User: The target is a STAS domain-containing protein from Glaciecola.

Target sequence: MKPNPILKLPAELTISEVSEFKSEFIAYIDDNEEIILDGSEVNRIDTVGIQLLLSALMYVSKQKKSYIWHTPSSIIYQSVKQLGMKGFSF

Starting minibinder: MKSMEELFKEAIEKVKDEELKKKLKEFADEYVKEVKKMIKENKVSEKTFKKVFSIQLDNAWNFKQLIDEEEFEMRKRLFRIALKEILEYVKSQ

The two are predicted to dock like this:
Amino acid sequence: MKPNPILKLPAELTISEVSEFKSEFIAYIDDNEEIILDGSEVNRIDTVGIQLLLSALMYVSKQKKSYIWHTPSSIIYQSVKQLGMKGFSF
Amino acid sequence: MKSMEELFKEAIEKVKDEELKKKLKEFADEYVKEVKKMIKENKVSEKTFKKVFSIQLDNAWNFKQLIDEEEFEMRKRLFRIALKEILEYVKSQ
């Protein structure tokens, strides 16, 4: 039995990165009952990256799963708050 | 290469909720008109824009979980806000 892996978000989650990271994110969500996120390295995210992140978190809820942040990202939190999005835990 | 309308229609047809699908079609019409205007005004490559647009639509696939108007309105705002970022990105290429 493997320990619950932690999904580390990339340092930059922007237009250039979202397609590849989406595949990794969805596979991780599909493979795990507990979703544990590490935002410690994130230093740049754009609106496309926020769109991916929020869509993935909604997908977790659709799968009847839960998520937690091992290490949250203040950059993500501030970006999501500035966009007025509610209902997500950071 | 498919048109932006065709790409949007294909993504929307994957949505099972008929009420959400109808709202998405209305948004798609408004959004594509706005995009075409901005592409012409800024003289950006439509081909390059459509590549990034396809990525955005792929993210929007999770719209099938939108069940209330507030969440739907927030997602529409994200599409429009990202449009300016995408245009700047394409222009810098």

Reply: All structures and binding effects discussed here are computed, not measured.

User: What happens with glutamate in place of the binder's Ala82, which rests against the target's Thr47?

Reply: Predicted affinity is about the same, so the starting design remains the running best. Glu82 keeps the Thr47 contact and reaches the target's Val48. Elsewhere, the binder's Arg75 gains a hydrogen bond to the target's Gln51, and its Ile86 meets the target's Ile15. The cost of putting a charge beside a nonpolar surface may offset these gains.

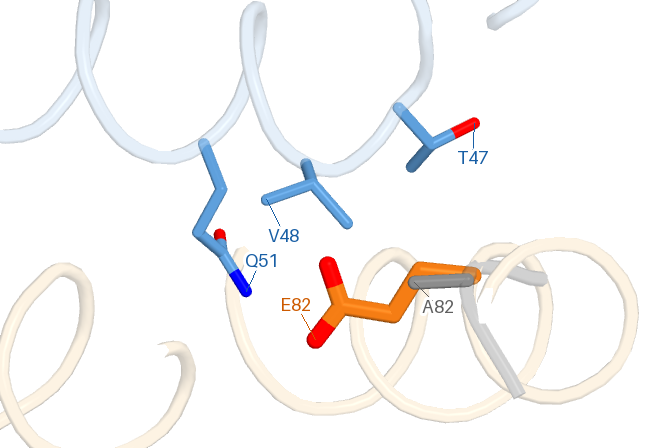
Glutamate in place of Ala82, with the old side chain in gray, the new one in orange and the target's Thr47, Val48 and Gln51 in blue. Throughout, dashed lines are the polar contacts of just the one model drawn; the description keeps to bonds found in a majority of the models.

User: The next candidate has glutamate in place of Gln65, histidine in place of Phe79 and phenylalanine in place of Glu85. On the target, Gln65 touches Lys62 and Phe79 grazes Gln51. Glu85 sits near the similarly charged Asp46 and hydrogen-bonds to the side chain and backbone of Thr47.

Reply: This candidate is predicted to bind more weakly, and it cannot be placed reliably on the target. Phenylalanine cannot make the hydrogen bonds of Glu85, a plausible cause, though the other mutations may contribute.

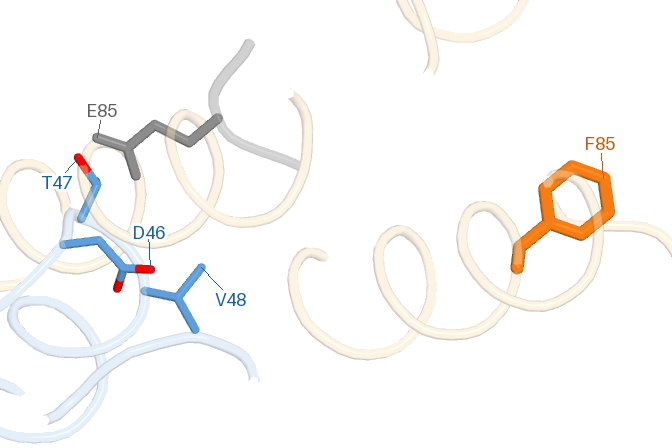
Phenylalanine in place of Glu85, laid onto the earlier design's pose beside the target's Asp46, Thr47 and Val48.

User: What about tryptophan in place of Gln65 and valine in place of Ile86? The old residues touch the target's Lys62 and Val48, respectively.

Reply: Predicted affinity decreases sharply, and the binding arrangement is uncertain. Tryptophan might crowd the area around Lys62, while the shorter valine might fall short of Val48. Their effects cannot be separated.

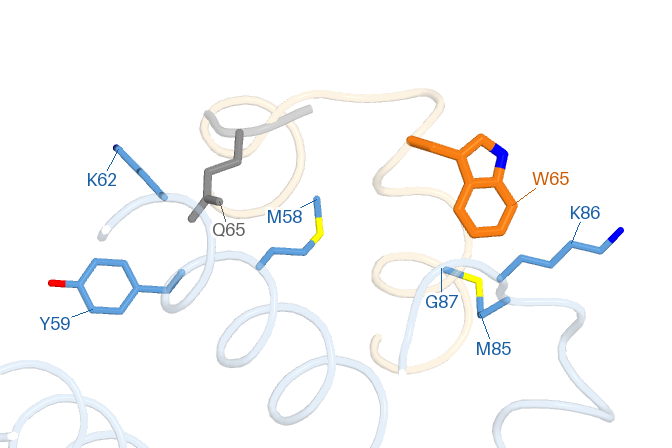
Tryptophan in place of Gln65, laid onto the earlier design's pose near the target's Met58, Tyr59, Lys62 and Met85.

User: And leucine in place of Ile81 with isoleucine in place of Ala82? Both old residues lie against the target's Thr47, and Ile81 also meets its Leu83.

Reply: The pair comes out behind in the prediction, with no dependable geometry. Isoleucine branches close to the backbone and may fit poorly where the flexible glutamate is tolerated, but the reshaping at position 81 could also matter.

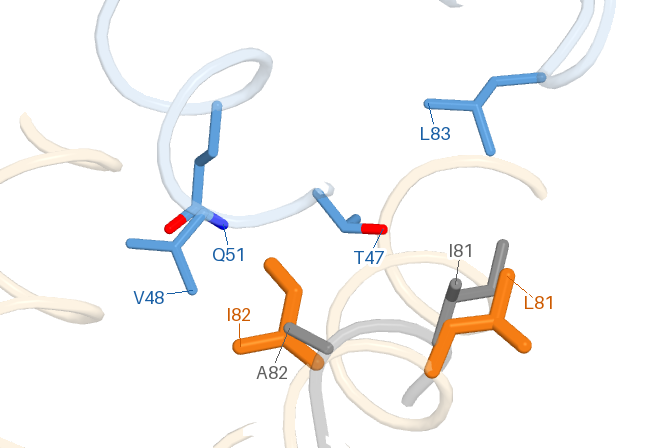
Leucine in place of Ile81 and isoleucine in place of Ala82, with the target's Thr47, Val48, Gln51 and Leu83.

User: Consider tryptophan in place of Asp58, proline in place of Asn59 and aspartate in place of Gln65. On the target, Asp58 makes a salt bridge and a backbone hydrogen bond with Lys22. Asn59 touches Gln51 and Leu52 and has a backbone hydrogen bond to Ser55, while Gln65 meets Lys62.

Reply: Predicted affinity decreases, and the new contacts are too uncertain to describe. Tryptophan removes the charge that pairs with Lys22, and proline tends to disrupt helices, so either could be involved.

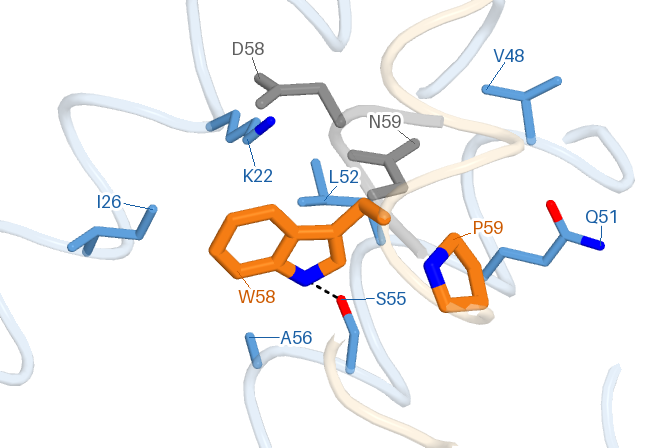
Tryptophan in place of Asp58 and proline in place of Asn59, near the target's Lys22, Gln51, Leu52 and Ser55.

User: How does lysine in place of Glu34 fare? That residue, in the binder's second helix, has no lasting contact with the target.

Reply: It is predicted to bind more tightly and becomes the running best. Lys34 also stays clear of the target, so the contacts do not explain the gain.

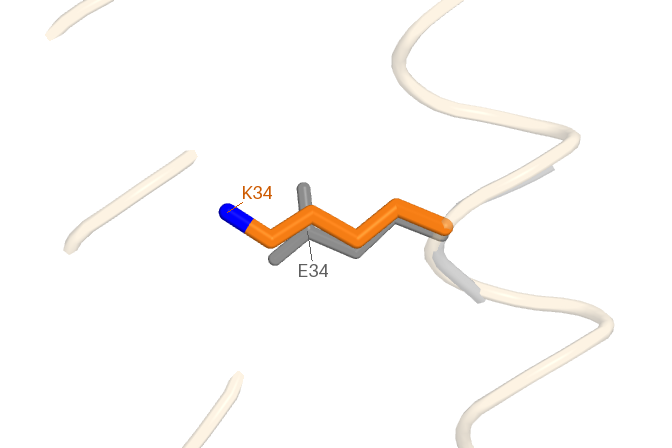
Lysine in place of Glu34, with no target residue close enough to draw.

User: Building on Lys34, what about isoleucine in place of Asn59 and alanine in place of Ile81? In this design, Asn59 touches the target's Val18 and Leu52 and has its backbone hydrogen bond to Ser55. Ile81 leans on the target's Thr47 and Leu83.

Reply: Predicted affinity increases, and both mutations join the running best. Ile59, in the third helix, nestles among the target's Val18, Val48 and Leu52, while Ala81 only brushes its former partners. A hydrophobic side chain probably suits that nonpolar patch better than asparagine does, although neither mutation is tested alone.

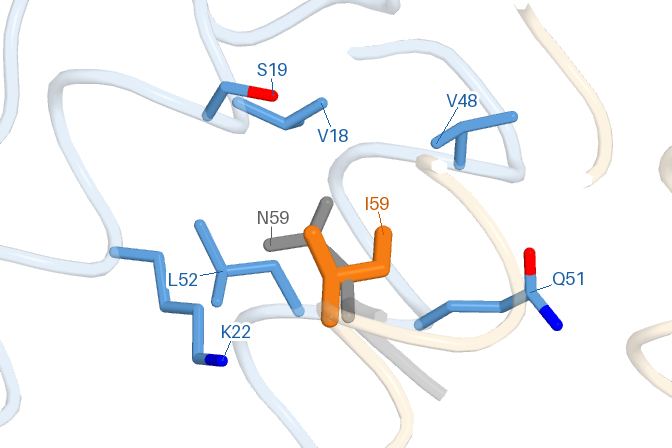
Isoleucine in place of Asn59, among the target's Val18, Lys22, Val48, Gln51 and Leu52.

User: What does isoleucine in place of Glu69 do? The glutamate is in the binder's fourth helix, with no regular target partner.

Reply: In the prediction it comes out behind the running best. Ile69 finds no partner either, and the binder's Ile59 loses touch with the target's Val48. An exposed hydrophobic side chain may be unfavorable here, but the contacts give no clear cause.

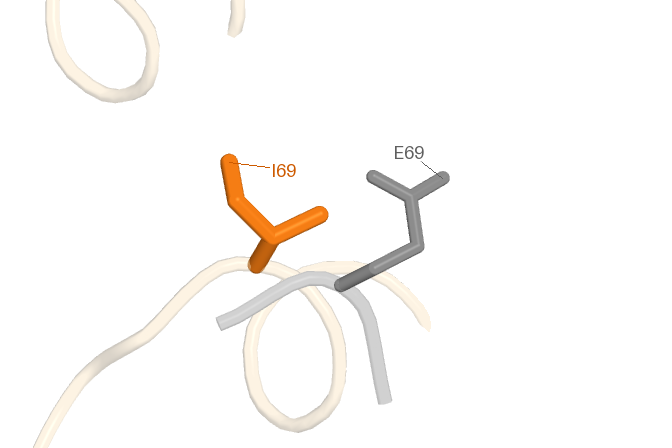
Isoleucine in place of Glu69, with no target residue within drawing range.

User: Take glutamate in place of Asp58, alanine in place of Leu66 and leucine in place of Phe79. Asp58 lies against the target's Lys22 with a salt bridge and a backbone hydrogen bond. Leu66 and Phe79 lightly touch the target's Lys62 and Gln51, respectively.

Reply: Weaker binding is predicted. Glu58 keeps only the backbone hydrogen bond, Ala66 still grazes Lys62, and Leu79 has no stable contact. The binder's Gln56 and Met74 gain contacts with the target's Val48 and Leu54, respectively, while Ile59 loses Val48. The missing salt bridge may matter, as may the smaller side chains at 66 and 79.

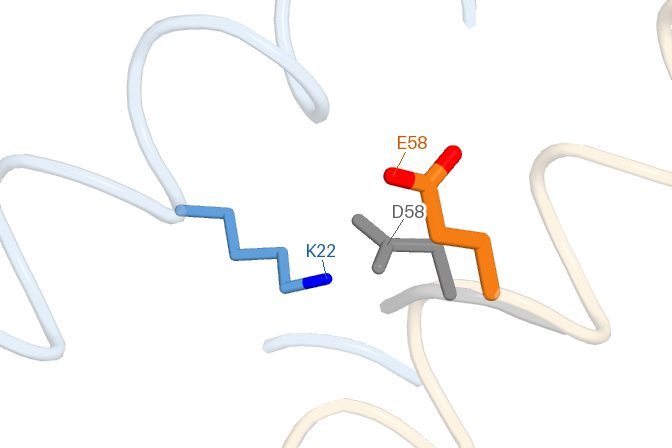
Glutamate in place of Asp58, beside the target's Lys22.

User: Another candidate has glutamate in place of Met38, isoleucine in place of Lys64 and leucine in place of Ile86. Of the old residues, only Ile86 consistently touches the target here, at Val48.

Reply: This one comes out ahead in the prediction, and all three mutations enter the running best. Leu86 spans the target's Val48 and Ile15, and the binder's Ile55 also reaches Ile15, although its Glu71 loses a salt bridge to the target's Lys62. Glu38 and Ile64 make no persistent contacts. Fuller coverage of nonpolar Ile15 is a reasonable explanation, but the credit belongs to the set.

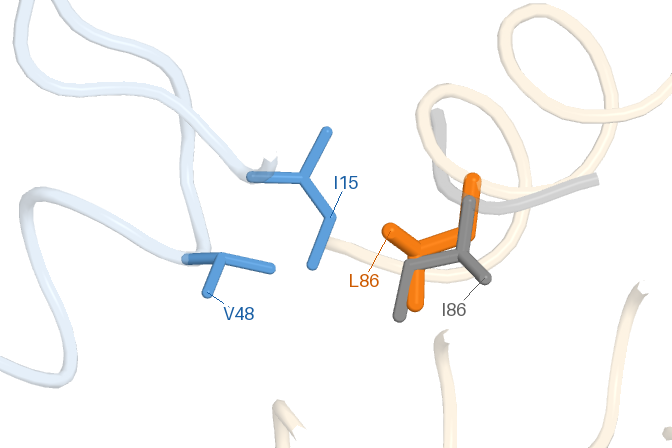
Leucine in place of Ile86, with the target's Ile15 and Val48.

User: What of proline in place of Ala60, serine in place of Glu71 and lysine in place of Glu85? On the target, Ala60 skims Gln51 and Ser55, Glu71 rests on Met58, and Glu85 hydrogen-bonds to Thr47 beside Asp46.

Reply: Predicted affinity decreases steeply, and no trustworthy placement emerges. Lysine might seem a better neighbor for Asp46, but it cannot accept hydrogen bonds from Thr47. Proline may also distort the third helix, and serine offers Met58 little surface.

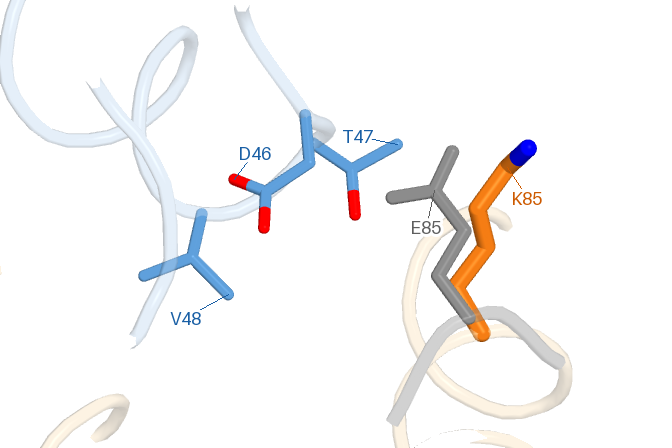
Lysine in place of Glu85, near the target's Asp46, Thr47 and Val48.

User: And tyrosine in place of Glu71, on its own? Again, the glutamate lies against the target's Met58.

Reply: The candidate is predicted to bind much more weakly, with its position on the target unresolved. This single mutation accounts for the loss. The rigid ring may not fit near Met58, and it gives up a negative charge close to the target's Lys62.

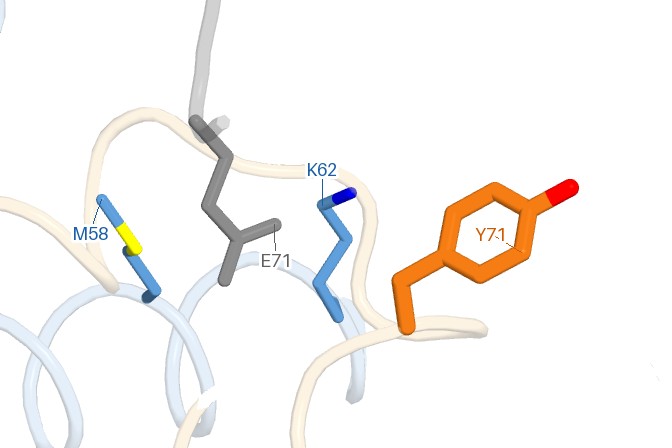
Tyrosine in place of Glu71, laid onto the earlier design's pose beside the target's Met58 and Lys62.

User: How about methionine in place of Leu24, a second-helix residue with no sustained target contact?

Reply: Predicted affinity is essentially unchanged, and the running best stands. Met24 likewise stays off the interface, as might be expected of a mild swap. The binder's Glu71 regains its salt bridge to the target's Lys62, and Ile59 loses the target's Val48, so such shifts need not change the outcome.

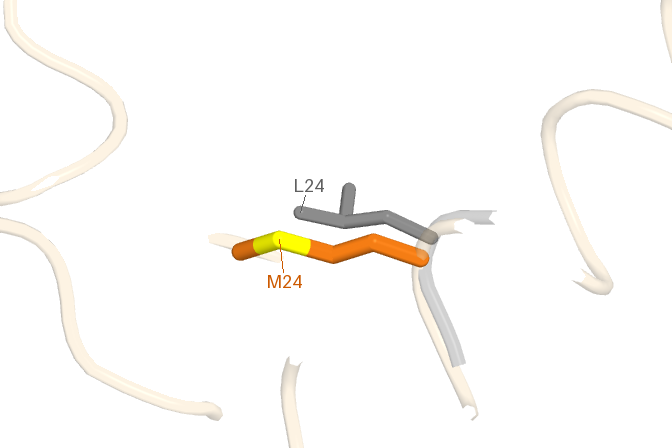
Methionine in place of Leu24, with no target residue near enough to show.

User: What happens with tyrosine in place of Arg75 and histidine in place of Glu85? Arg75 just brushes the target's Ser55, and Glu85 has its hydrogen bonds to the target's Thr47.

Reply: The pair comes out far behind in the prediction. His85 still touches Thr47 but makes no hydrogen bond to it, Tyr75 has no steady partner, and the binder's Ile59 loses contact with the target's Lys22. The lost hydrogen bonds are a likely cause, consistent with the other replacements of Glu85, though each comes with additional mutations.

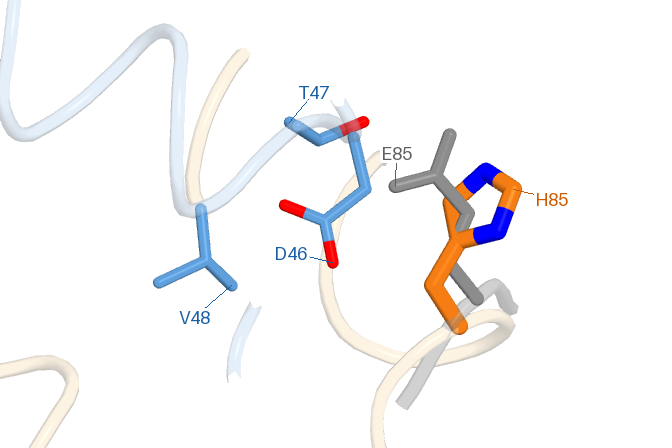
Histidine in place of Glu85, with the target's Asp46, Thr47 and Val48.

User: What about tryptophan in place of Ala82, the residue against the target's Thr47?

Reply: A large decrease in affinity is predicted, and the complex has no reliable arrangement. The site probably has room for alanine, or a flexible glutamate that can bend away, but not for a broad ring.

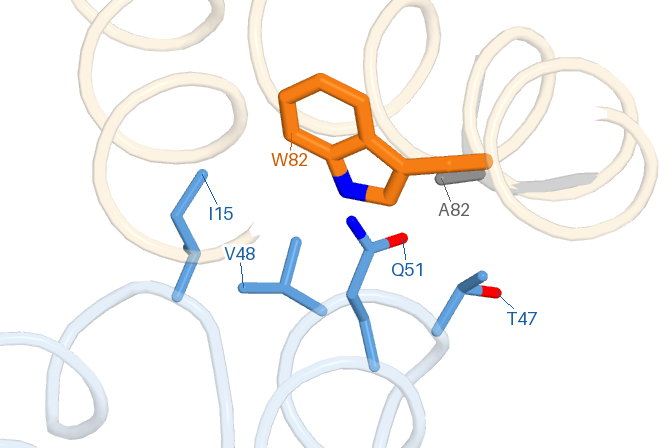
Tryptophan in place of Ala82, near the target's Ile15, Thr47, Val48 and Gln51.

User: And serine in place of Gln56 with glutamate in place of Asp58? Gln56 hydrogen-bonds to the target's Gln51, and Asp58 forms the salt bridge to its Lys22.

Reply: Predicted affinity decreases greatly. Yet Ser56 keeps the hydrogen bond, and Glu58 keeps the salt bridge. The binder's Glu71 pairs with the target's Lys62 and Ile59 loses the target's Val48, but both shifts also occur in the neutral Met24 candidate. The contacts leave this result unexplained.

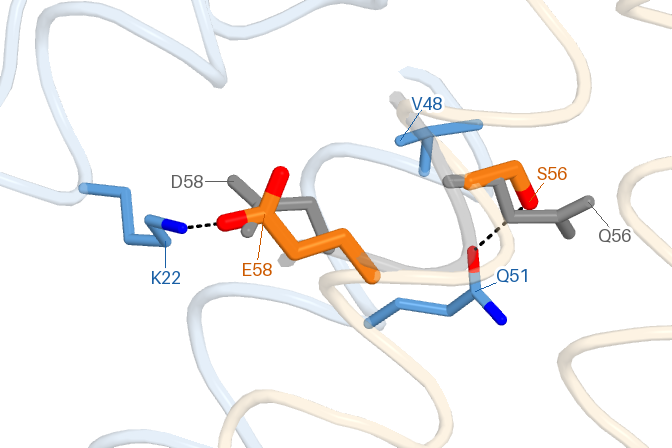
Serine in place of Gln56 and glutamate in place of Asp58, with the target's Lys22, Val48 and Gln51.

User: Which design is best overall?

Reply: It is the one carrying Lys34, Glu38, Ile59, Ile64, Ala81 and Leu86. It is predicted to bind far more tightly than the starting design, with a confidently modelled interface.

Final sequence: MKSMEELFKEAIEKVKDEELKKKLKEFADEYVKKVKKEIKENKVSEKTFKKVFSIQLDIAWNFIQLIDEEEFEMRKRLFRAALKELLEYVKSQ

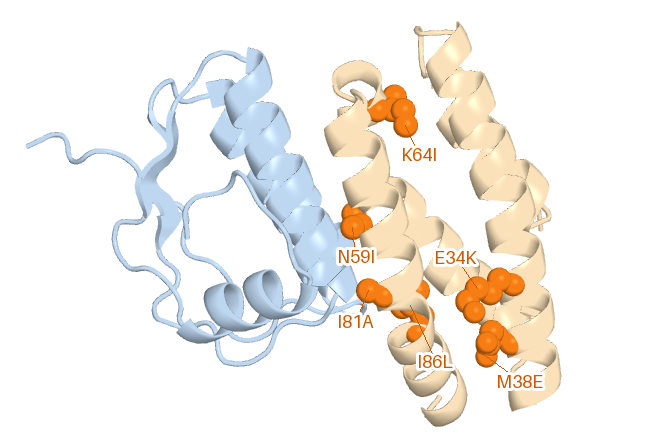
The whole final complex, with the target in pale blue, the binder in pale orange and the side chains that differ from the start as orange spheres.

User: What does this target want from a binder?

Reply: The predictions favor hydrophobic coverage from the binder's third and fourth helices. Ile59 fills the target's patch of Val18, Val48 and Leu52, while Val52, Ile55, Leu86 and Tyr89 gather around the target's Ile15. The binder's Met74 and Leu78 cover the target's Met85.

Polar partners complete the modelled interface: the binder's Glu85 with the target's Thr47, Asp58 with Lys22, Gln56 with Gln51, and Arg77 with the backbone of Leu83 and Gly84. The predictions favor keeping Glu85, despite the target's nearby Asp46, and Asp58, although neither is changed alone.

They also favor a small or flexible side chain at binder position 82 and glutamate at 71. The clearest things to avoid are large aromatic rings at those two positions. Isoleucine at 69 is also disfavored, as, less certainly, is proline in the third helix.